The binder covered a largely hydrophobic patch on a polyketide cyclase from Candidatus Lokiarchaeota. Helical segments rich in leucine and isoleucine formed its middle, with a strand on one side and a short loop on the other.

Target sequence: MKTLKESIEINVPPEIIWDWLLHFAENYCEWHPSHIKSYWEKGEPNKVGSILYSEESIKGELLKMKSRLIELSPKKLLRFKTVGSLKLILIRGTFEIETSKNGSIFIATLDFRMGKLLSKIAKKTVCNIIQHMIEEGQNLKMILEKLT

Starting minibinder, 84 residues: NEKLIRAMESVHSKIDSIMSSPEEAGLLPEEDRRDARFLLRVGKAFIKDVKKGEPIALAKIVYRMMVAFHPALEEMVAAARAAS

Structure prediction before any mutation:
Amino acid sequence: MKTLKESIEINVPPEIIWDWLLHFAENYCEWHPSHIKSYWEKGEPNKVGSILYSEESIKGELLKMKSRLIELSPKKLLRFKTVGSLKLILIRGTFEIETSKNGSIFIATLDFRMGKLLSKIAKKTVCNIIQHMIEEGQNLKMILEKLT
Amino acid sequence: NEKLIRAMESVHSKIDSIMSSPEEAGLLPEEDRRDARFLLRVGKAFIKDVKKGEPIALAKIVYRMMVAFHPALEEMVAAARAAS
Repeated sequence: MKTLKESIEINVPPEIIWDWLLHFAENYCEWHPSHIKSYWEKGEPNKVGSILYSEESIKGELLKMKSRLIELSPKKLLRFKTVGSLKLILIRGTFEIETSKNGSIFIATLDFRMGKLLSKIAKKTVCNIIQHMIEEGQNLKMILEKLT
Repeated sequence: NEKLIRAMESVHSKIDSIMSSPEEAGLLPEEDRRDARFLLRVGKAFIKDVKKGEPIALAKIVYRMMVAFHPALEEMVAAARAAS
């Protein structure tokens, strides 16, 4: 298993990040230029078991993802398990919020099903995903710090 | 996207040929056998998705992984045969 984890300090209280994440579908397009749309396809928003749909454009090509919310800990954690063919590669994604002296730490984690050889072969793709995660964190910081 | 489908099926078949041979598959480390079996499963799923008209971004990534993985497996088999 290969885990990608990126974090960034955001100078706002954890409640601000949490509220933003609870409106994930409405906030999705603002978060990153590659983000096209997101909505809760099945179930109520932010209810464990509900399915979130998201679309991105990667190098001009459409990427569709469905994920099931499997864990919600208020002001601390949202965890999703991938649905569909992508689940064979990307097992789950997690957003976490921790308190810091100057605000909060926003943490994004992606868990992939890959061994050592496959990870080495996919090194360029992994680096691109890491950069994308970093950009998402930086954009969120800019968005939320302007609100305060 | 019939060109992508045919290309994916071709390299998928080459990897599958190695993994379907008990002798060749047996020469591979267990981790690499698991990765090969995993990639075959993923490749089959994305080929099916492309045939249904799903977007091809992820399928292209899977294709490139299979293309890189196949000669690595052949090299491991050849090295193991040479060492015996």

Binder helices 3 and 4 lay across target E61 to K64, S85 to I89 and R113 to I121. All structures and outcomes here were computed, not measured. Each mutant was made from and compared with the reference, the best design up to that point.

## Mutant 1: E31D

Binder E31, in helix 3, rested against target K116 and hydrogen-bonded to its backbone. With E31D applied, predicted binding stayed flat, and the start remained the reference. The shorter aspartate made no lasting contact, suggesting that this link contributed little.

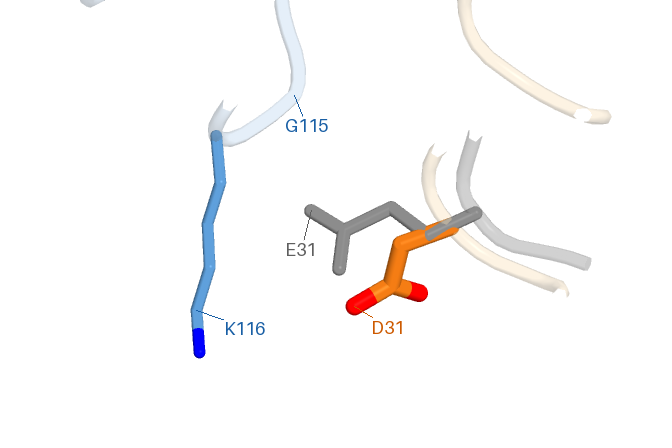
E31D beside target G115 and K116, with the old side chain gray, the new one orange and target residues blue. Dashes in these pictures mark polar contacts in a single prediction; the discussion ignores those that don't recur across predictions.

## Mutant 2: D35M, R41V, V42W

In helix 3, D35 hydrogen-bonded to the backbone of target G115 and L118, R41 sat near the like-charged target R113, and V42 touched target L88 and I89. Checked in silico, the combination looked like a large downgrade. No reliable pose emerged. Losing the carboxylate or crowding in a tryptophan could have been responsible, but neither was isolated.

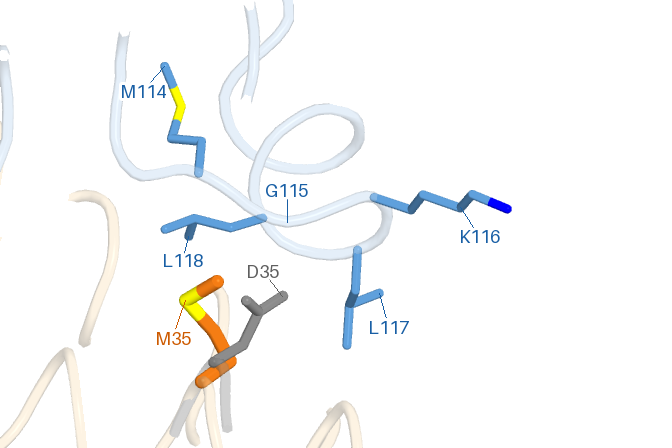
D35M with target M114 through L118.

## Mutant 3: D49E

Binder D49, in helix 3, hydrogen-bonded to target S85. As a result of D49E, predicted affinity fell. Glutamate touched the serine without that bond, and binder F38 lost target I89. The extra methylene probably misplaced the carboxylate.

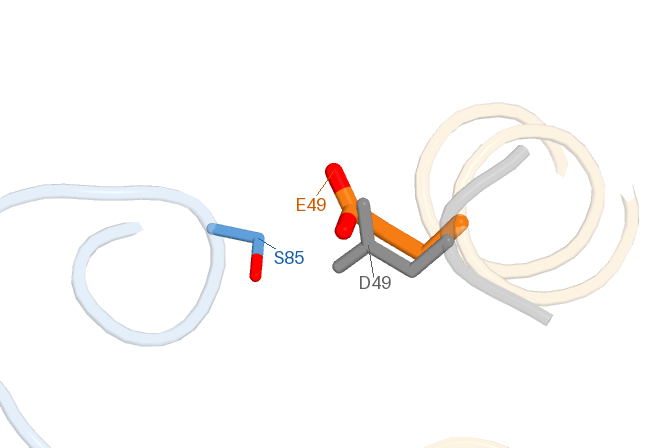
D49E beside target S85.

## Mutant 4: E31I, D35S, M65L

Binder E31 and D35 bonded to the target backbone at G115, K116 and L118, while M65, in helix 4, leaned on target L118. Once these changes were made, the modelled interaction was undermined. The pose was too uncertain to interpret, and no single change could be blamed.

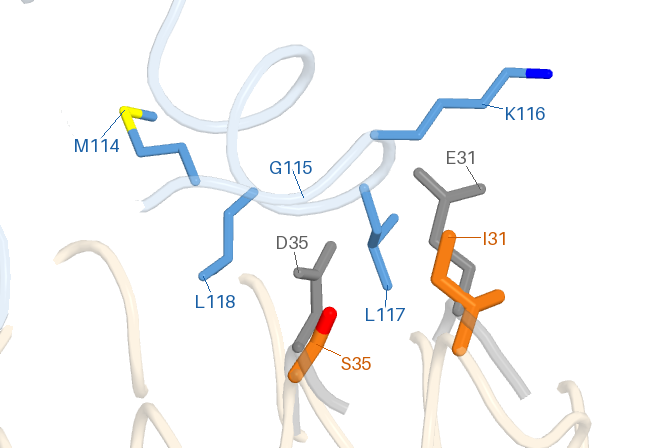
D35S and E31I with target M114 through L118.

## Mutant 5: A68G

Binder A68, in helix 4, sat against target I121. According to the prediction, A68G made the binder far better at holding the target, and this became the reference.

Glycine only grazed target I121. Binder D35, R41 and F46 gained packing against target L118, L88 and L86 respectively, although some contacts went, including the D35 bond to the target L118 backbone. Removing the methyl group may have let the helices settle more favorably, outweighing glycine's usual cost to helix stability.

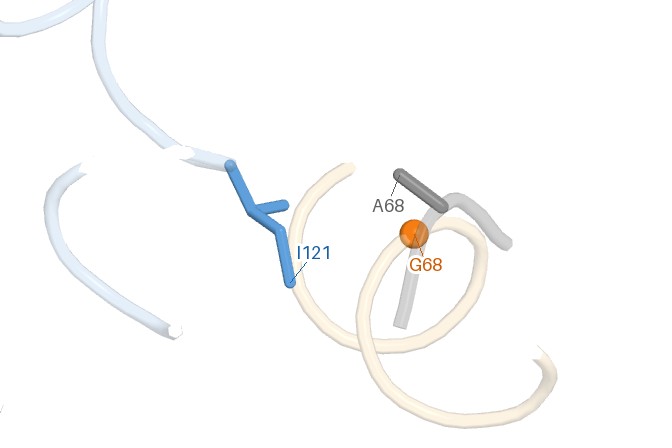
A68G beside target I121.

## Mutant 6: D35E

Binder D35 now bonded to the backbone of target G115 and touched target L118. With D35E applied, predicted binding went up, and the change was kept. Glutamate bonded to the target backbone at G115, L117 and L118, while binder E31 lost its bond to target K116. Backbone NH groups at the start of a helix are natural partners for a carboxylate, and the longer side chain probably reached them better in this pose.

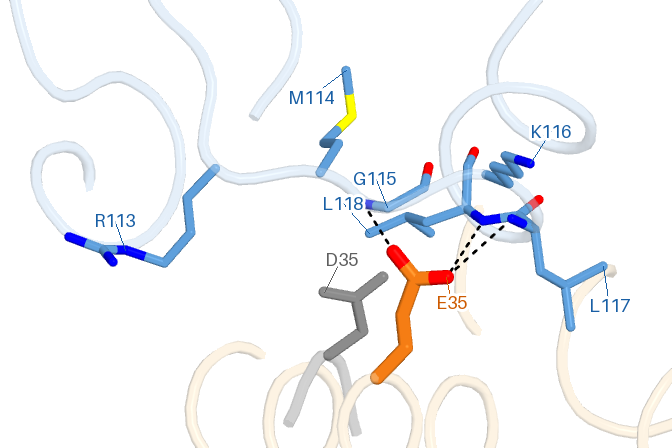
D35E with target R113 through L118.

## Mutant 7: V62A

Binder V62, in helix 4, only brushed target I89. In silico, V62A looked like a downgrade. Alanine made no steady contact, and binder V42 lost target L88. The valine may have supported the packing of neighboring interface residues.

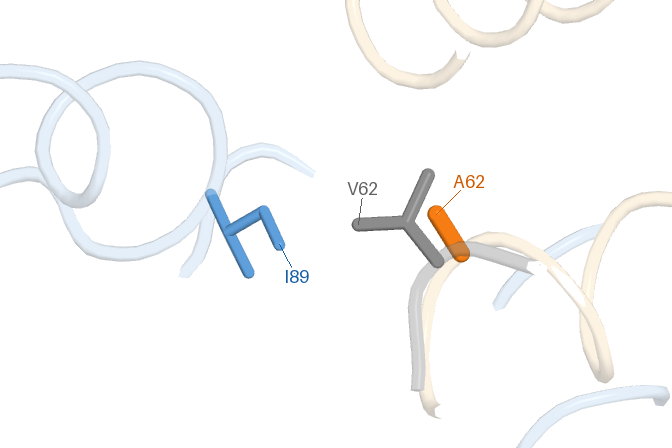
V62A near target I89.

## Mutant 8: L58Q

Binder L58, in helix 4, nestled against target L63 and L86. Predicted affinity was neither gained nor lost through L58Q, so leucine stayed. Glutamine hydrogen-bonded to the backbone of target K64, while binder A57 and F46 picked up the leucine's former partners, plausibly balancing the loss.

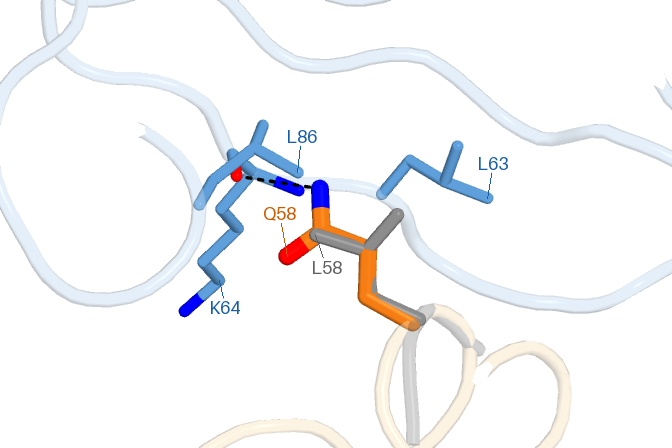
L58Q with target L63, K64 and L86.

## Mutant 9: F38Q

Binder F38, in helix 3, lay against target L88, I89 and R113. Once F38Q was made, the modelled interaction was strengthened, giving a new reference. Glutamine kept the contact with target R113 and bonded to the backbone of target L88, while binder M65 reached target I89. The amide probably satisfied a backbone group that the phenyl ring could only cover.

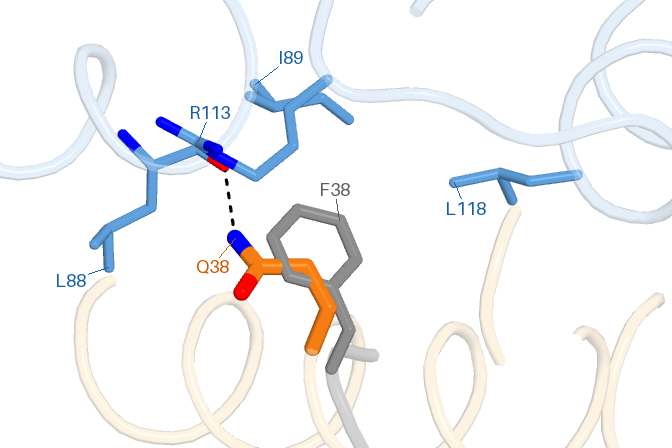
F38Q with target L88, I89, R113 and L118.

## Mutant 10: E35D

Binder E35 held the target backbone at G115, L117 and L118. With E35D applied, predicted binding stayed level, and glutamate was retained. Aspartate now made the same bonds, unlike before mutant 6. With Q38 present, either length apparently placed the carboxylate well.

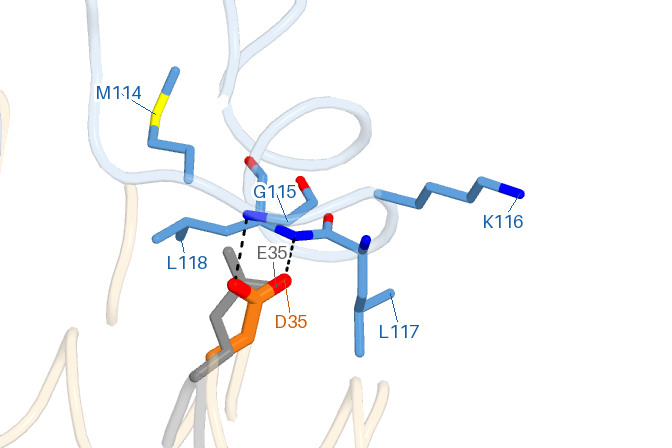
E35D with target M114 through L118.

## Mutant 11: E35W

Besides its backbone bonds, binder E35 fitted against target G115 and L118. Checked computationally, E35W looked like a severe downgrade. Tryptophan spread over target R113, M114, G115 and L118 without those bonds. Broader packing seemed a poor substitute for them.

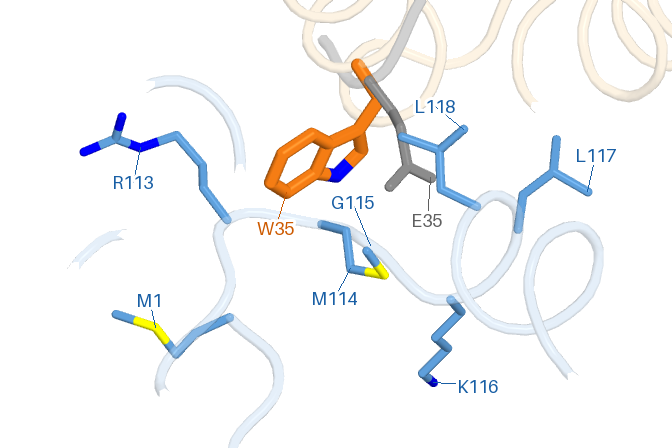
E35W with target M1 and R113 through L118.

## Mutant 12: E31D

In this reference, binder E31 only skimmed target G115 and K116. E31D brought neither gain nor loss in predicted affinity and was set aside. Aspartate again had no lasting partner, consistent with a peripheral position.

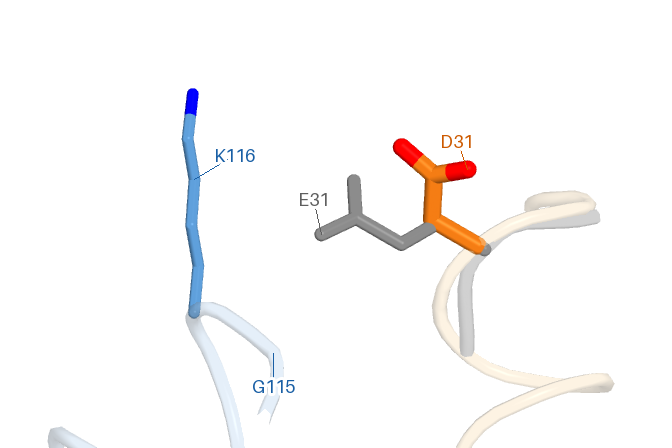
E31D near target G115 and K116.

## Mutant 13: E35I

Binder E35 bonded to the backbone where the target loop entered a helix. Once E35I was made, the modelled interaction was badly undermined. Isoleucine touched target L117 without hydrogen bonding, and binder Q38 lost its bond to target L88. A new salt bridge from binder E31 to target K116 apparently could not replace the missing anchor.

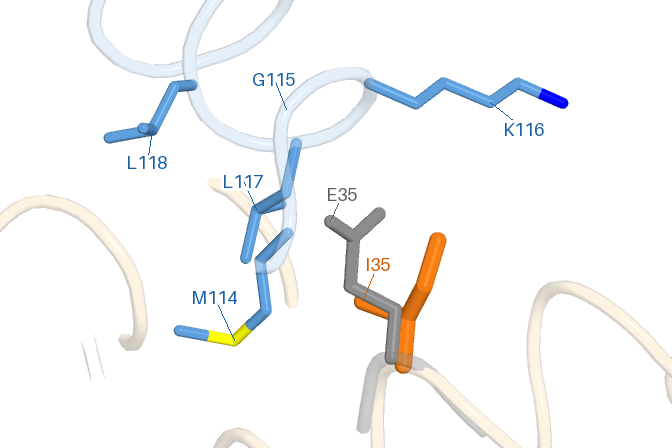
E35I with target M114 through L118.

## Mutant 14: P55W

P55, in a binder loop, touched target L62 and K64. According to the prediction, P55W made the binder no better or worse at holding the target, and proline stayed. Tryptophan lay along target K64, M65 and K66, seemingly trading one surface contact for a comparable one.

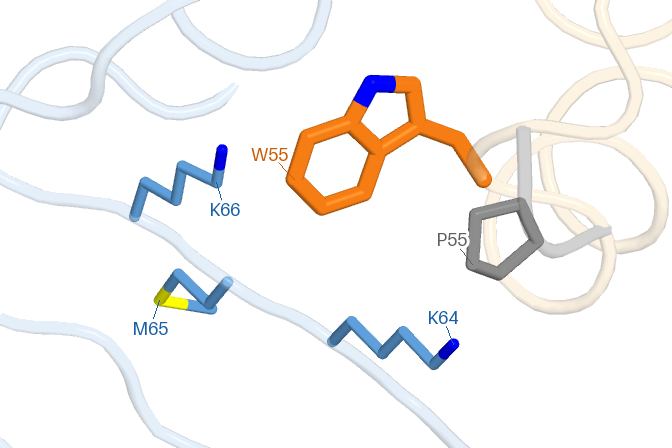
P55W with target K64, M65 and K66, the old binder superimposed on the new pose.

## Mutant 15: M76Q

Binder M76, in helix 4, had marginal contact with target L117. With M76Q applied, predicted binding held steady, and the reference stood. Glutamine made equally faint contact, probably too little for polarity to matter.

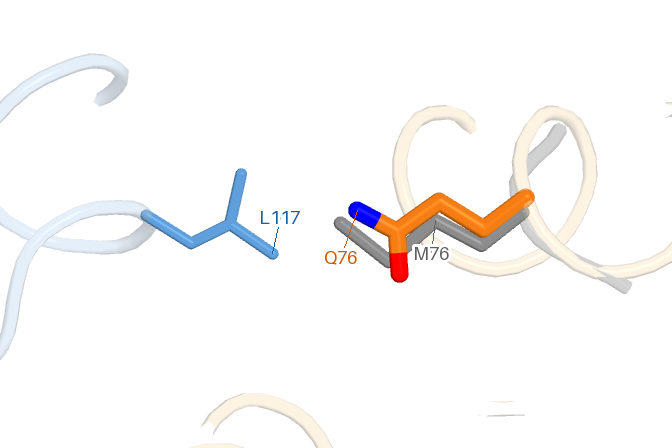
M76Q near target L117.

## Mutant 16: G68W

Binder G68 scarcely reached target I121. Checked in silico, G68W looked like a downgrade. Tryptophan pressed against that isoleucine, while binder M65 lost target L118 and A122. As with alanine, a side chain here may have hindered the seating of helix 4.

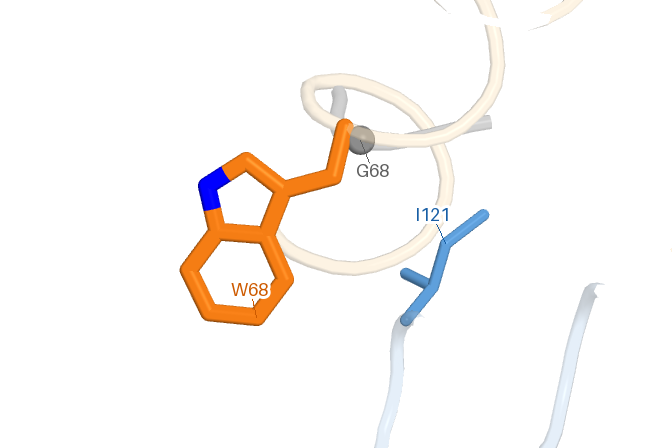
G68W beside target I121.

## Mutant 17: E31Q, D32W, F46I

In helix 3, E31 grazed target G115 and K116, D32 grazed target L117, and F46 covered target S85 and L86. Together the changes left predicted affinity about the same and were not kept. Binder Q31 and W32 both met target L117, whereas I46 hardly touched target S85. Gains at one end of the helix may have offset losses at the other.

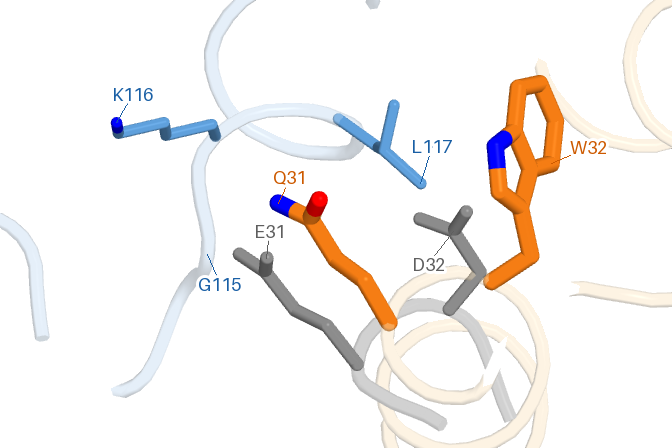
E31Q and D32W with target G115, K116 and L117.

## Mutant 18: K3G, E35D, F69V

Binder K3, in helix 1, had no steady target contact, and E35 bonded to the target backbone at G115, L117 and L118. F69, in helix 4, touched target L117, L118 and I121. According to the prediction, these changes made the binder better at holding the target, and all were kept.

Binder D35 preserved the backbone bonds, V69 touched only target I121, and G3 stayed out of contact. Binder E31 regained its bond to target K116, and D32 met target L117. Smaller side chains may have let helix 3 approach more closely. E35D alone had been neutral, so the gain presumably involved K3G, F69V or the combination.

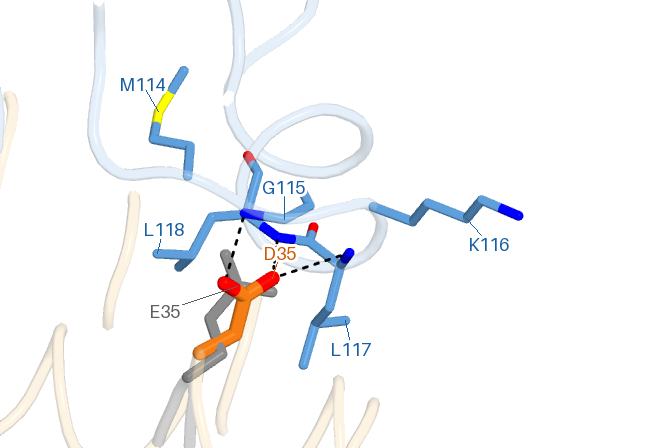
E35D with target M114 through L118.

## The resulting design

Mutant 18 was the best overall: NEGLIRAMESVHSKIDSIMSSPEEAGLLPEEDRRDARQLLRVGKAFIKDVKKGEPIALAKIVYRMMVGVHPALEEMVAAARAAS

It differed from the start by K3G, F38Q, A68G and F69V, with position 35 back at aspartate. Its predicted binding was far better than the start's, and its interface was confidently modelled.

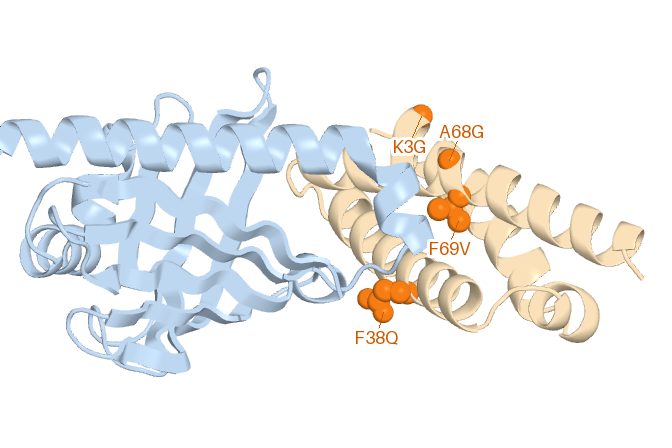
The final complex, with the target pale blue, the binder pale orange and side chains that differ from the start as orange spheres.

## What the predictions favored

The clearest preference was for a carboxylate at binder position 35, aspartate or glutamate according to context, bonded to the target backbone at G115, L117 and L118. The predictions also favored glutamine at 38 for the target L88 backbone, aspartate at 49 for target S85, and glycine at 68 opposite target I121. Binder V42, F46, L58, M65 and V69 covered the hydrophobic patch, while positions 31, 55, 58 and 76 tolerated the single changes tried. The changes to avoid were hydrophobic residues at 35, a longer acid at 49, trimming the valine at 62 and added bulk at 68.